The surface covered by the binder lay along two helical stretches of an archaeal DksA C4-type domain-containing protein and a loop near its C terminus, and it mixed aliphatic, aromatic and charged side chains. Variants of a 74-residue minibinder were compared against this target. All structures and effects described here came from structure prediction, and binding was never measured.

Target sequence: MHNCNFNKTSLLVELRRTLWRLETYKKDAKTANHPLCGKLLDELEHDLKKYSKKLEDAVTGLAKEGKYGFCEKC

Starting binder sequence: SLPGFSVDKFLEEVRRASGGRVTEEMVEMVKNSPESKEFVRELYAGLKKRGLTEKQIKVIAQEIVLKLVKKLNQ

Computed backbone of the complex, before any changes:
Amino acid sequence: MHNCNFNKTSLLVELRRTLWRLETYKKDAKTANHPLCGKLLDELEHDLKKYSKKLEDAVTGLAKEGKYGFCEKC
Amino acid sequence: SLPGFSVDKFLEEVRRASGGRVTEEMVEMVKNSPESKEFVRELYAGLKKRGLTEKQIKVIAQEIVLKLVKKLNQ
Repeated sequence: MHNCNFNKTSLLVELRRTLWRLETYKKDAKTANHPLCGKLLDELEHDLKKYSKKLEDAVTGLAKEGKYGFCEKC
Repeated sequence: SLPGFSVDKFLEEVRRASGGRVTEEMVEMVKNSPESKEFVRELYAGLKKRGLTEKQIKVIAQEIVLKLVKKLNQ
């Protein structure tokens, strides 16, 4: 598997884990009455969702072209 | 959302398709992480919606499981 394709998968995992944690972080900002932090976290969430979808599209395209595989050169 | 989809059953299918790259221990680690299970569920749904076959999704999922295990071990 080409490293660039592996790197896209790695980034997708990192972004989705961060998105998972942002739910708690946003609740914490609301509980602490930190509206500027809450707004920043909303903006970050929006951007991470956008790039997560782009990474899914890229991985999907490689799979449909037969270029994504765990062991393409075995 | 995929009513009736079992992450646990899917992870076992990924393990069986992996040729030994995904172990029973790795599957148990992912099963015992609610964050990781929800990620696997969301990934499956997103890739399925994009028109990937089960075989294609399992290839991608093998890499995802390896990454999740690495993060869980940190």

Each candidate was made from, and compared with, the best design up to that point, termed the reference. Substitutions always refer to the binder.

Candidate 1 combined L43W/Q56W, in helices 3 and 4. Neither Leu43 nor Gln56 had assignable contacts, because the starting binder could not be placed reliably on the target. The pair was disfavored by the calculation and was dropped. Placement remained uncertain with the tryptophans, so no contact explained the result and neither substitution could be singled out.

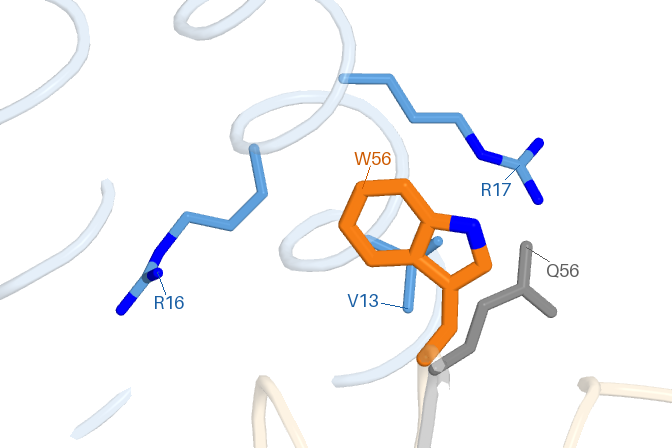
Q56W near target Val13, Arg16 and Arg17, with the old binder laid onto the new pose; close-ups show the old side chain in gray, the new one in orange and target residues in blue. The close-ups each come from a single predicted structure, whose polar contacts are dashed; the text follows the consensus of the predictions, so the two can differ.

Candidate 2 carried K67I in helix 4, where Lys67 likewise had no defined partners. The substitution was computed to be favorable, and this candidate became the reference. The binder now took a defined position, with Ile67 against target Phe6, Thr9, Ser10 and Val13. This uncharged patch probably suited a branched hydrocarbon better than a lysine, whose charge is costly to remove from water.

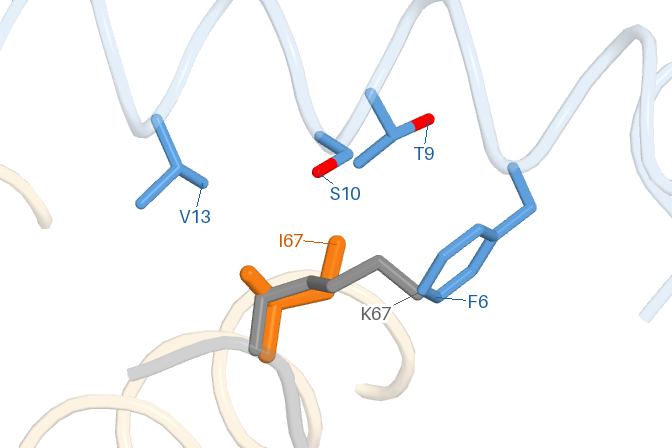
K67I with target Phe6, Thr9, Ser10 and Val13.

In candidate 3, E63N replaced a helix 4 glutamate that lay against target Met1 and Tyr68. It was predicted to be advantageous and was carried forward. Asn63 contacted target Phe6 and Phe70 and formed hydrogen bonds to Tyr68 and the backbone of Gly69 and Cys71. Elsewhere, binder Arg21 gained a salt bridge to target Glu72, and binder Leu47 and Val59 met target Glu56 and Gly69, respectively. A small neutral amide can both donate and accept hydrogen bonds, which plausibly matched the backbone of the target loop.

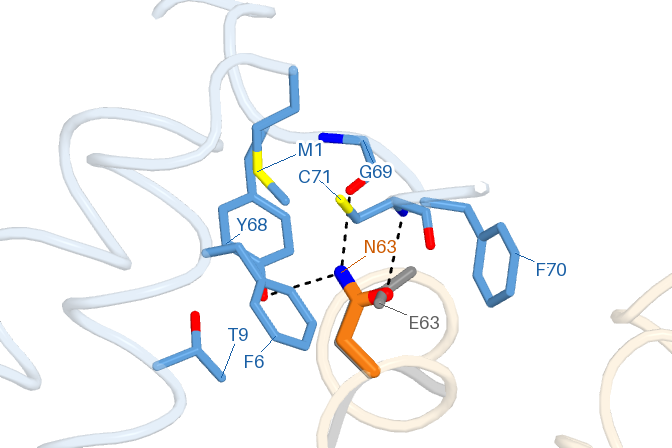
E63N with target Met1, Phe6 and the loop from Tyr68 to Cys71.

Candidate 4 introduced K71L near the end of helix 4, where Lys71 touched target Glu14 and Arg17 and formed a salt bridge with the former. The change was computed to be neutral, and the reference stood. Leu71 still touched both residues, but that salt bridge was lost, as was one between binder Glu35 and target Arg17. Nonpolar contact may have offset the lost charge pairing.

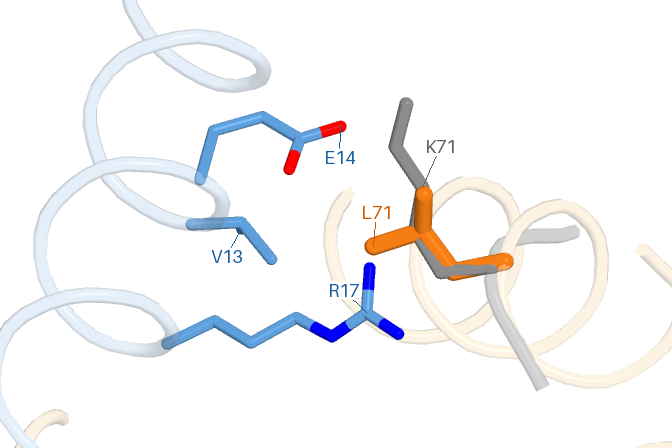
K71L with target Val13, Glu14 and Arg17.

Candidate 5 carried R50K in helix 3. Arg50 rested on target Glu56 and Thr60, formed salt bridges with Glu56 and Asp57, and made a backbone hydrogen bond to Lys64. Lysine was predicted to be tolerated, without benefit, and was not adopted. It kept the links to target Asp57, Thr60 and Lys64, lost Glu56 and approached the like charge of Lys53, suggesting that pairing with Glu56 was dispensable.

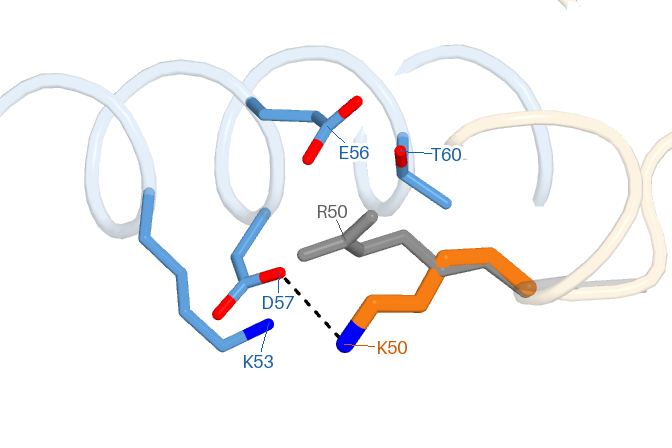
R50K with target Lys53, Glu56, Asp57 and Thr60.

In candidate 6, F39I replaced a helix 3 phenylalanine that contacted target Leu12, Val13 and Arg16. It was favored by the calculation and entered the reference. Ile39 lay against target Arg16 and Arg17, while binder Leu43 gained contacts with target Leu12, Arg16 and Glu56. Binder Leu47, Asn63 and Ile64 lost their respective links to target Glu56, Cys71 and Thr9. Removing the bulky ring may have let helix 3 settle so that Leu43 reached the target.

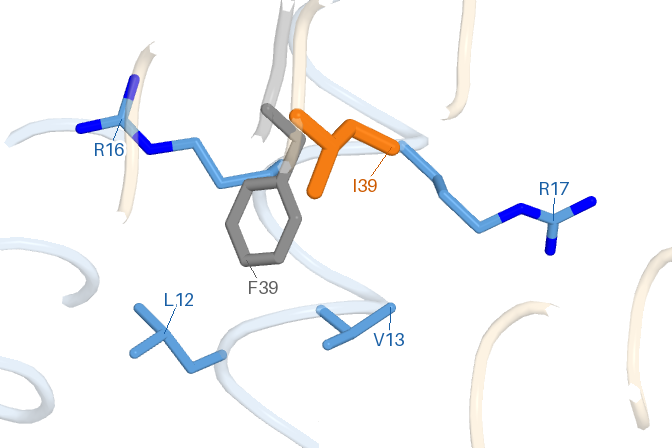
F39I with target Leu12, Val13, Arg16 and Arg17.

Candidate 7, I39L, altered the isoleucine now lying on target Arg16 and Arg17. The calculation favored neither isomer, so Ile39 stayed. Leu39 touched both arginines and also target Val13, while contacts around target Phe70 were redistributed. Either medium-sized aliphatic residue appeared to fit along the hydrocarbon stems of the arginines.

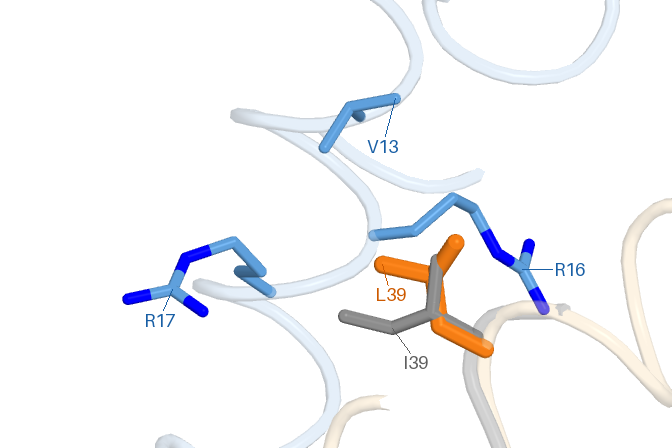
I39L with target Val13, Arg16 and Arg17.

Candidate 8, R50E, reversed the charge of the arginine paired with target Glu56 and Asp57. The reversal was predicted to be tolerated but brought no gain, and Arg50 was retained. Glu50 sat near those acidic residues, formed a salt bridge with target Lys53, and preserved the Thr60 contact and the backbone hydrogen bond to Lys64. Because this patch offered partners of both signs, the charge at binder position 50 probably mattered little.

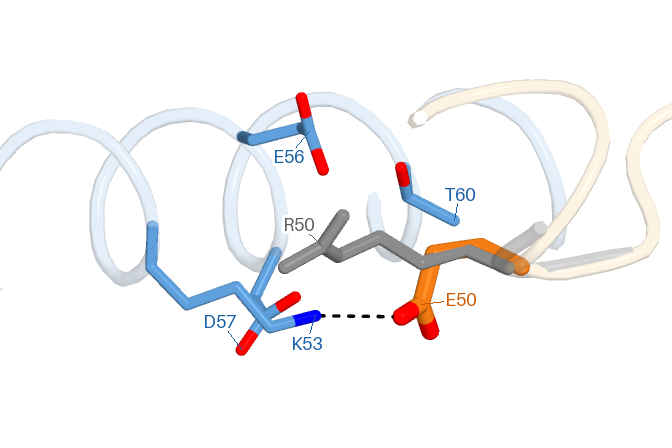
R50E with target Lys53, Glu56, Asp57 and Thr60.

Candidate 9 combined V65I/K71L in helix 4. Val65 had no consistent contact with the target, whereas Lys71 paired with target Glu14 and lay against the similarly charged Arg17. The combination was computed to be favorable, and both substitutions were kept. Ile65 also lacked a regular target partner, Leu71 touched target Glu14, and binder Glu35 gained packing against target Arg17. Binder Val59 shifted from target Gly69 to Phe70, which lost its contacts with binder Asn63 and Leu66. Relief of charge repulsion or better packing within the binder could have contributed. K71L alone had been neutral, but in an earlier reference, so neither substitution could be credited separately.

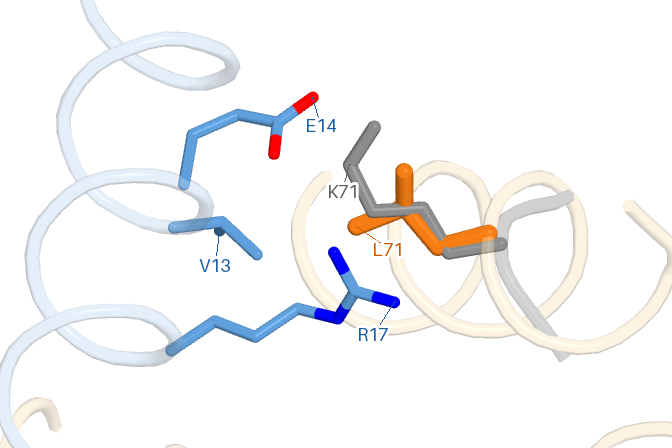
K71L, from the V65I/K71L pair, with target Val13, Glu14 and Arg17.

Candidate 10 placed G46S in helix 3, where Gly46 only grazed target Glu56. Serine was computed to be neutral and was not retained. It made marginal contact with target Arg16 and Glu56, while binder Leu43 lost touch with the latter. The position seemed too peripheral for such a small addition to matter.

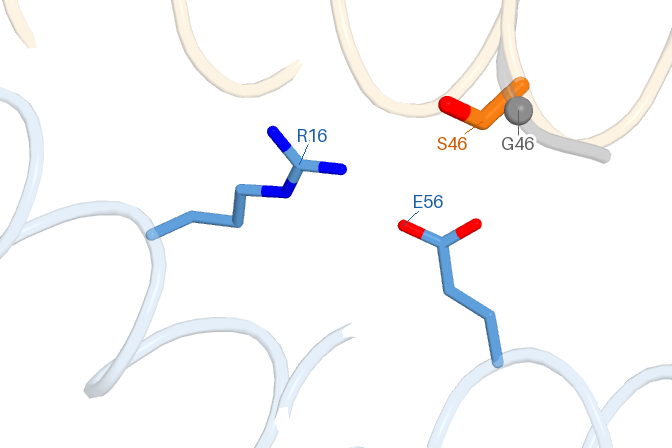
G46S with target Arg16 and Glu56.

In candidate 11, I60V shortened a helix 4 isoleucine seated against target Val59 and Tyr68. The substitution was predicted to be tolerated, leaving the reference unchanged. Val60 kept both partners, so the extra carbon of isoleucine apparently added little.

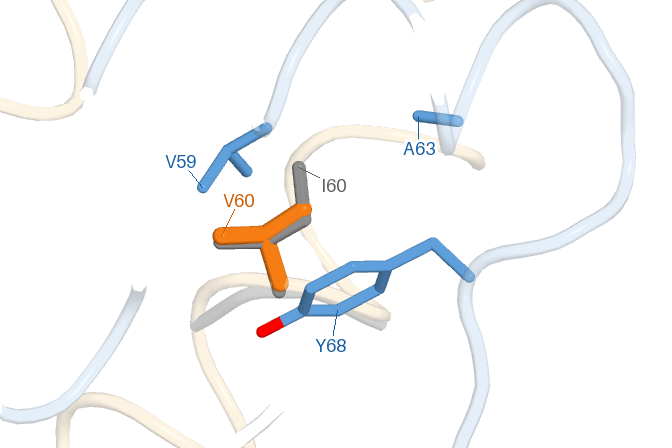
I60V with target Val59, Ala63 and Tyr68.

In candidate 12, I60W enlarged the same isoleucine between target Val59 and Tyr68. It was predicted to be damaging and was discarded. Trp60 kept those partners, reached target Thr9 and Leu12, and formed a hydrogen bond to Thr9. Some contacts with the target loop were also gained, but binder Gln56 lost its hydrogen bond to the backbone of target Ala63, and binder Leu43 and Val59 parted from target Glu56 and Tyr68, respectively. The large ring probably made its contacts at the expense of the surrounding fit.

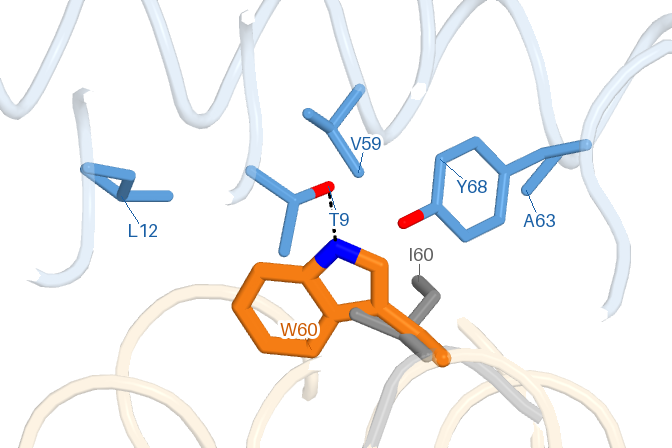
I60W with target Thr9, Leu12, Val59, Ala63 and Tyr68.

Candidate 13, N63F, replaced the asparagine that touched target Phe6 and was hydrogen-bonded to Tyr68 and the Gly69 backbone. It was disfavored by the calculation, and Asn63 remained. Phe63 lay against target Tyr68, Gly69 and Phe70 without those hydrogen bonds, and binder Val59 lost contact with target Phe70. Together with the result for glutamate, this suggested a preference for compact, neutral hydrogen bonding over charge or aromatic bulk.

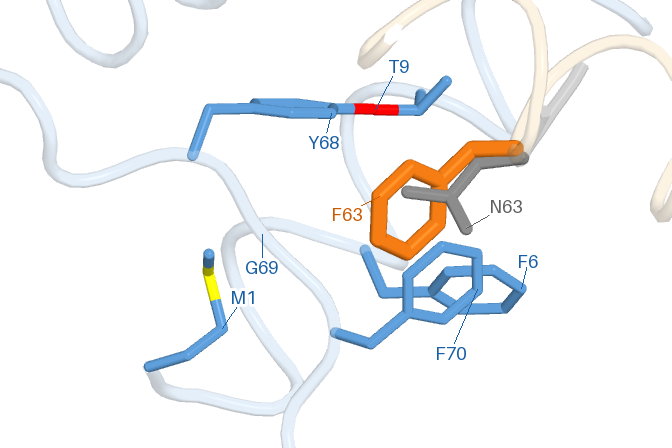
N63F with target Phe6, Tyr68, Gly69 and Phe70.

Candidate 14 introduced I64W in helix 4, where Ile64 contacted target Val13. The substitution was computed to be unfavorable and was set aside. Trp64 found no additional partner, while binder Glu35, Leu43 and Val59 lost packing against target Arg17, Glu56 and Phe70, respectively. Losses spread across both helices suggested that the added bulk shifted the binder.

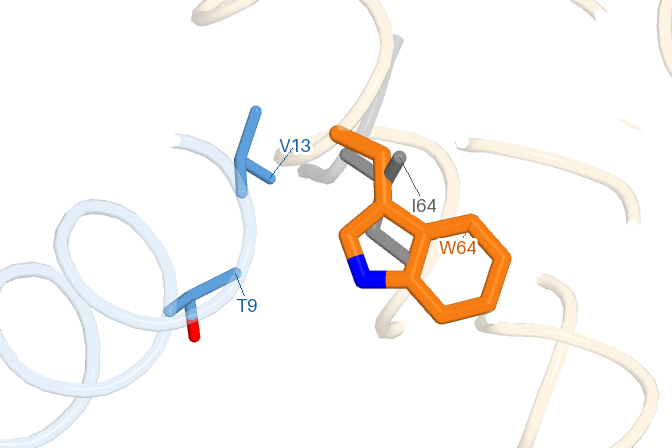
I64W with target Thr9 and Val13.

Candidate 15 carried E35M in helix 3. Glu35 lay against target Arg17 and Trp20 and formed salt bridges with target Arg17 and Arg21. Methionine was neither favored nor disfavored by the calculation and was not adopted. It preserved the packing without the salt bridges, and binder Leu71 gained contact with target Arg17, so nonpolar contact may have compensated.

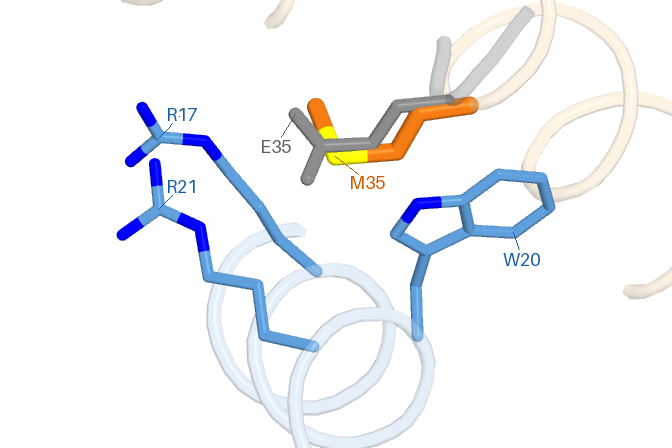
E35M with target Arg17, Trp20 and Arg21.

Candidate 16 repeated R50K in the updated reference, where Arg50 still paired with target Glu56 and Asp57. It was again predicted to be tolerated, and arginine stayed. Lys50 held the interactions with target Asp57, Thr60 and Lys64, while both it and binder Leu43 lost target Glu56. The links to Thr60 and Lys64, shared by every residue tried here, may have mattered more than any particular salt bridge.

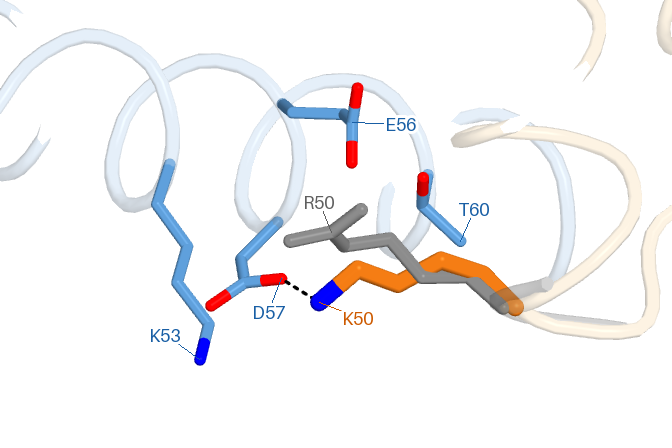
R50K with target Lys53, Glu56, Asp57 and Thr60.

Candidate 17, E42Q, removed the charge from a helix 3 glutamate that formed a salt bridge with target Arg16. The change was computed to be neutral and was not carried forward. Gln42 formed a hydrogen bond to the same arginine, which apparently served about as well.

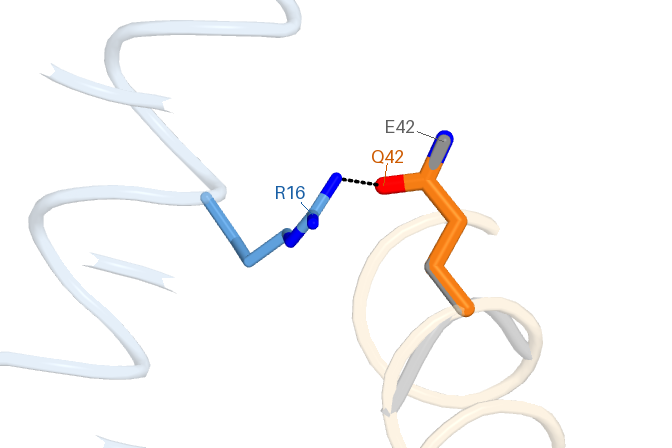
E42Q with target Arg16.

The best design overall was candidate 9, which differed from the start by F39I/E63N/V65I/K67I/K71L. It was favored over the starting binder by a large margin in the calculation, and its interface was predicted with confidence.

Final binder sequence: SLPGFSVDKFLEEVRRASGGRVTEEMVEMVKNSPESKEIVRELYAGLKKRGLTEKQIKVIAQNIILILVKLLNQ

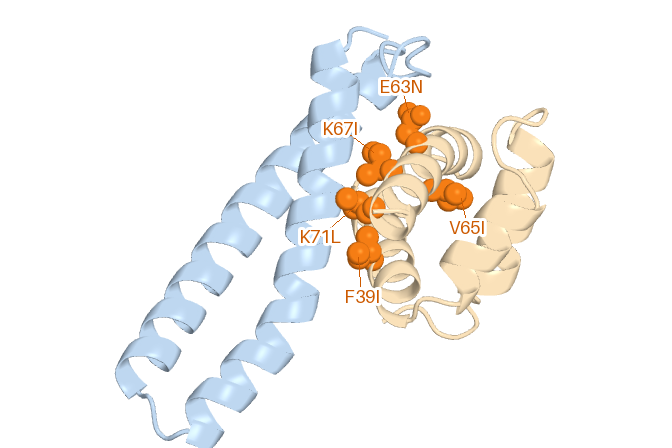
The whole final complex, with the target in pale blue, the binder in pale orange and side chains that differ from the start as orange spheres.

Taken together, the predictions favored a largely aliphatic face on binder helix 4. Ile67 covered target Phe6, Thr9, Ser10 and Val13, binder Ile64 and Leu68 joined it around Val13, and isoleucine or valine at position 60 met target Val59 and Tyr68. Within this face, a neutral amide was preferred at position 63, where it formed hydrogen bonds to the target loop. Ile65 and Leu71 were favored as a pair. On helix 3, the predictions preferred isoleucine or leucine to phenylalanine at position 39, with Leu43 packing alongside. Binder Glu35, Glu42 and Arg50 met complementary target charges, although each could be replaced individually with little computed effect. The choices to avoid, according to the predictions, were lysine at position 67, glutamate or phenylalanine at 63, and tryptophan at 60 or 64, even where the larger side chain reached more of the target.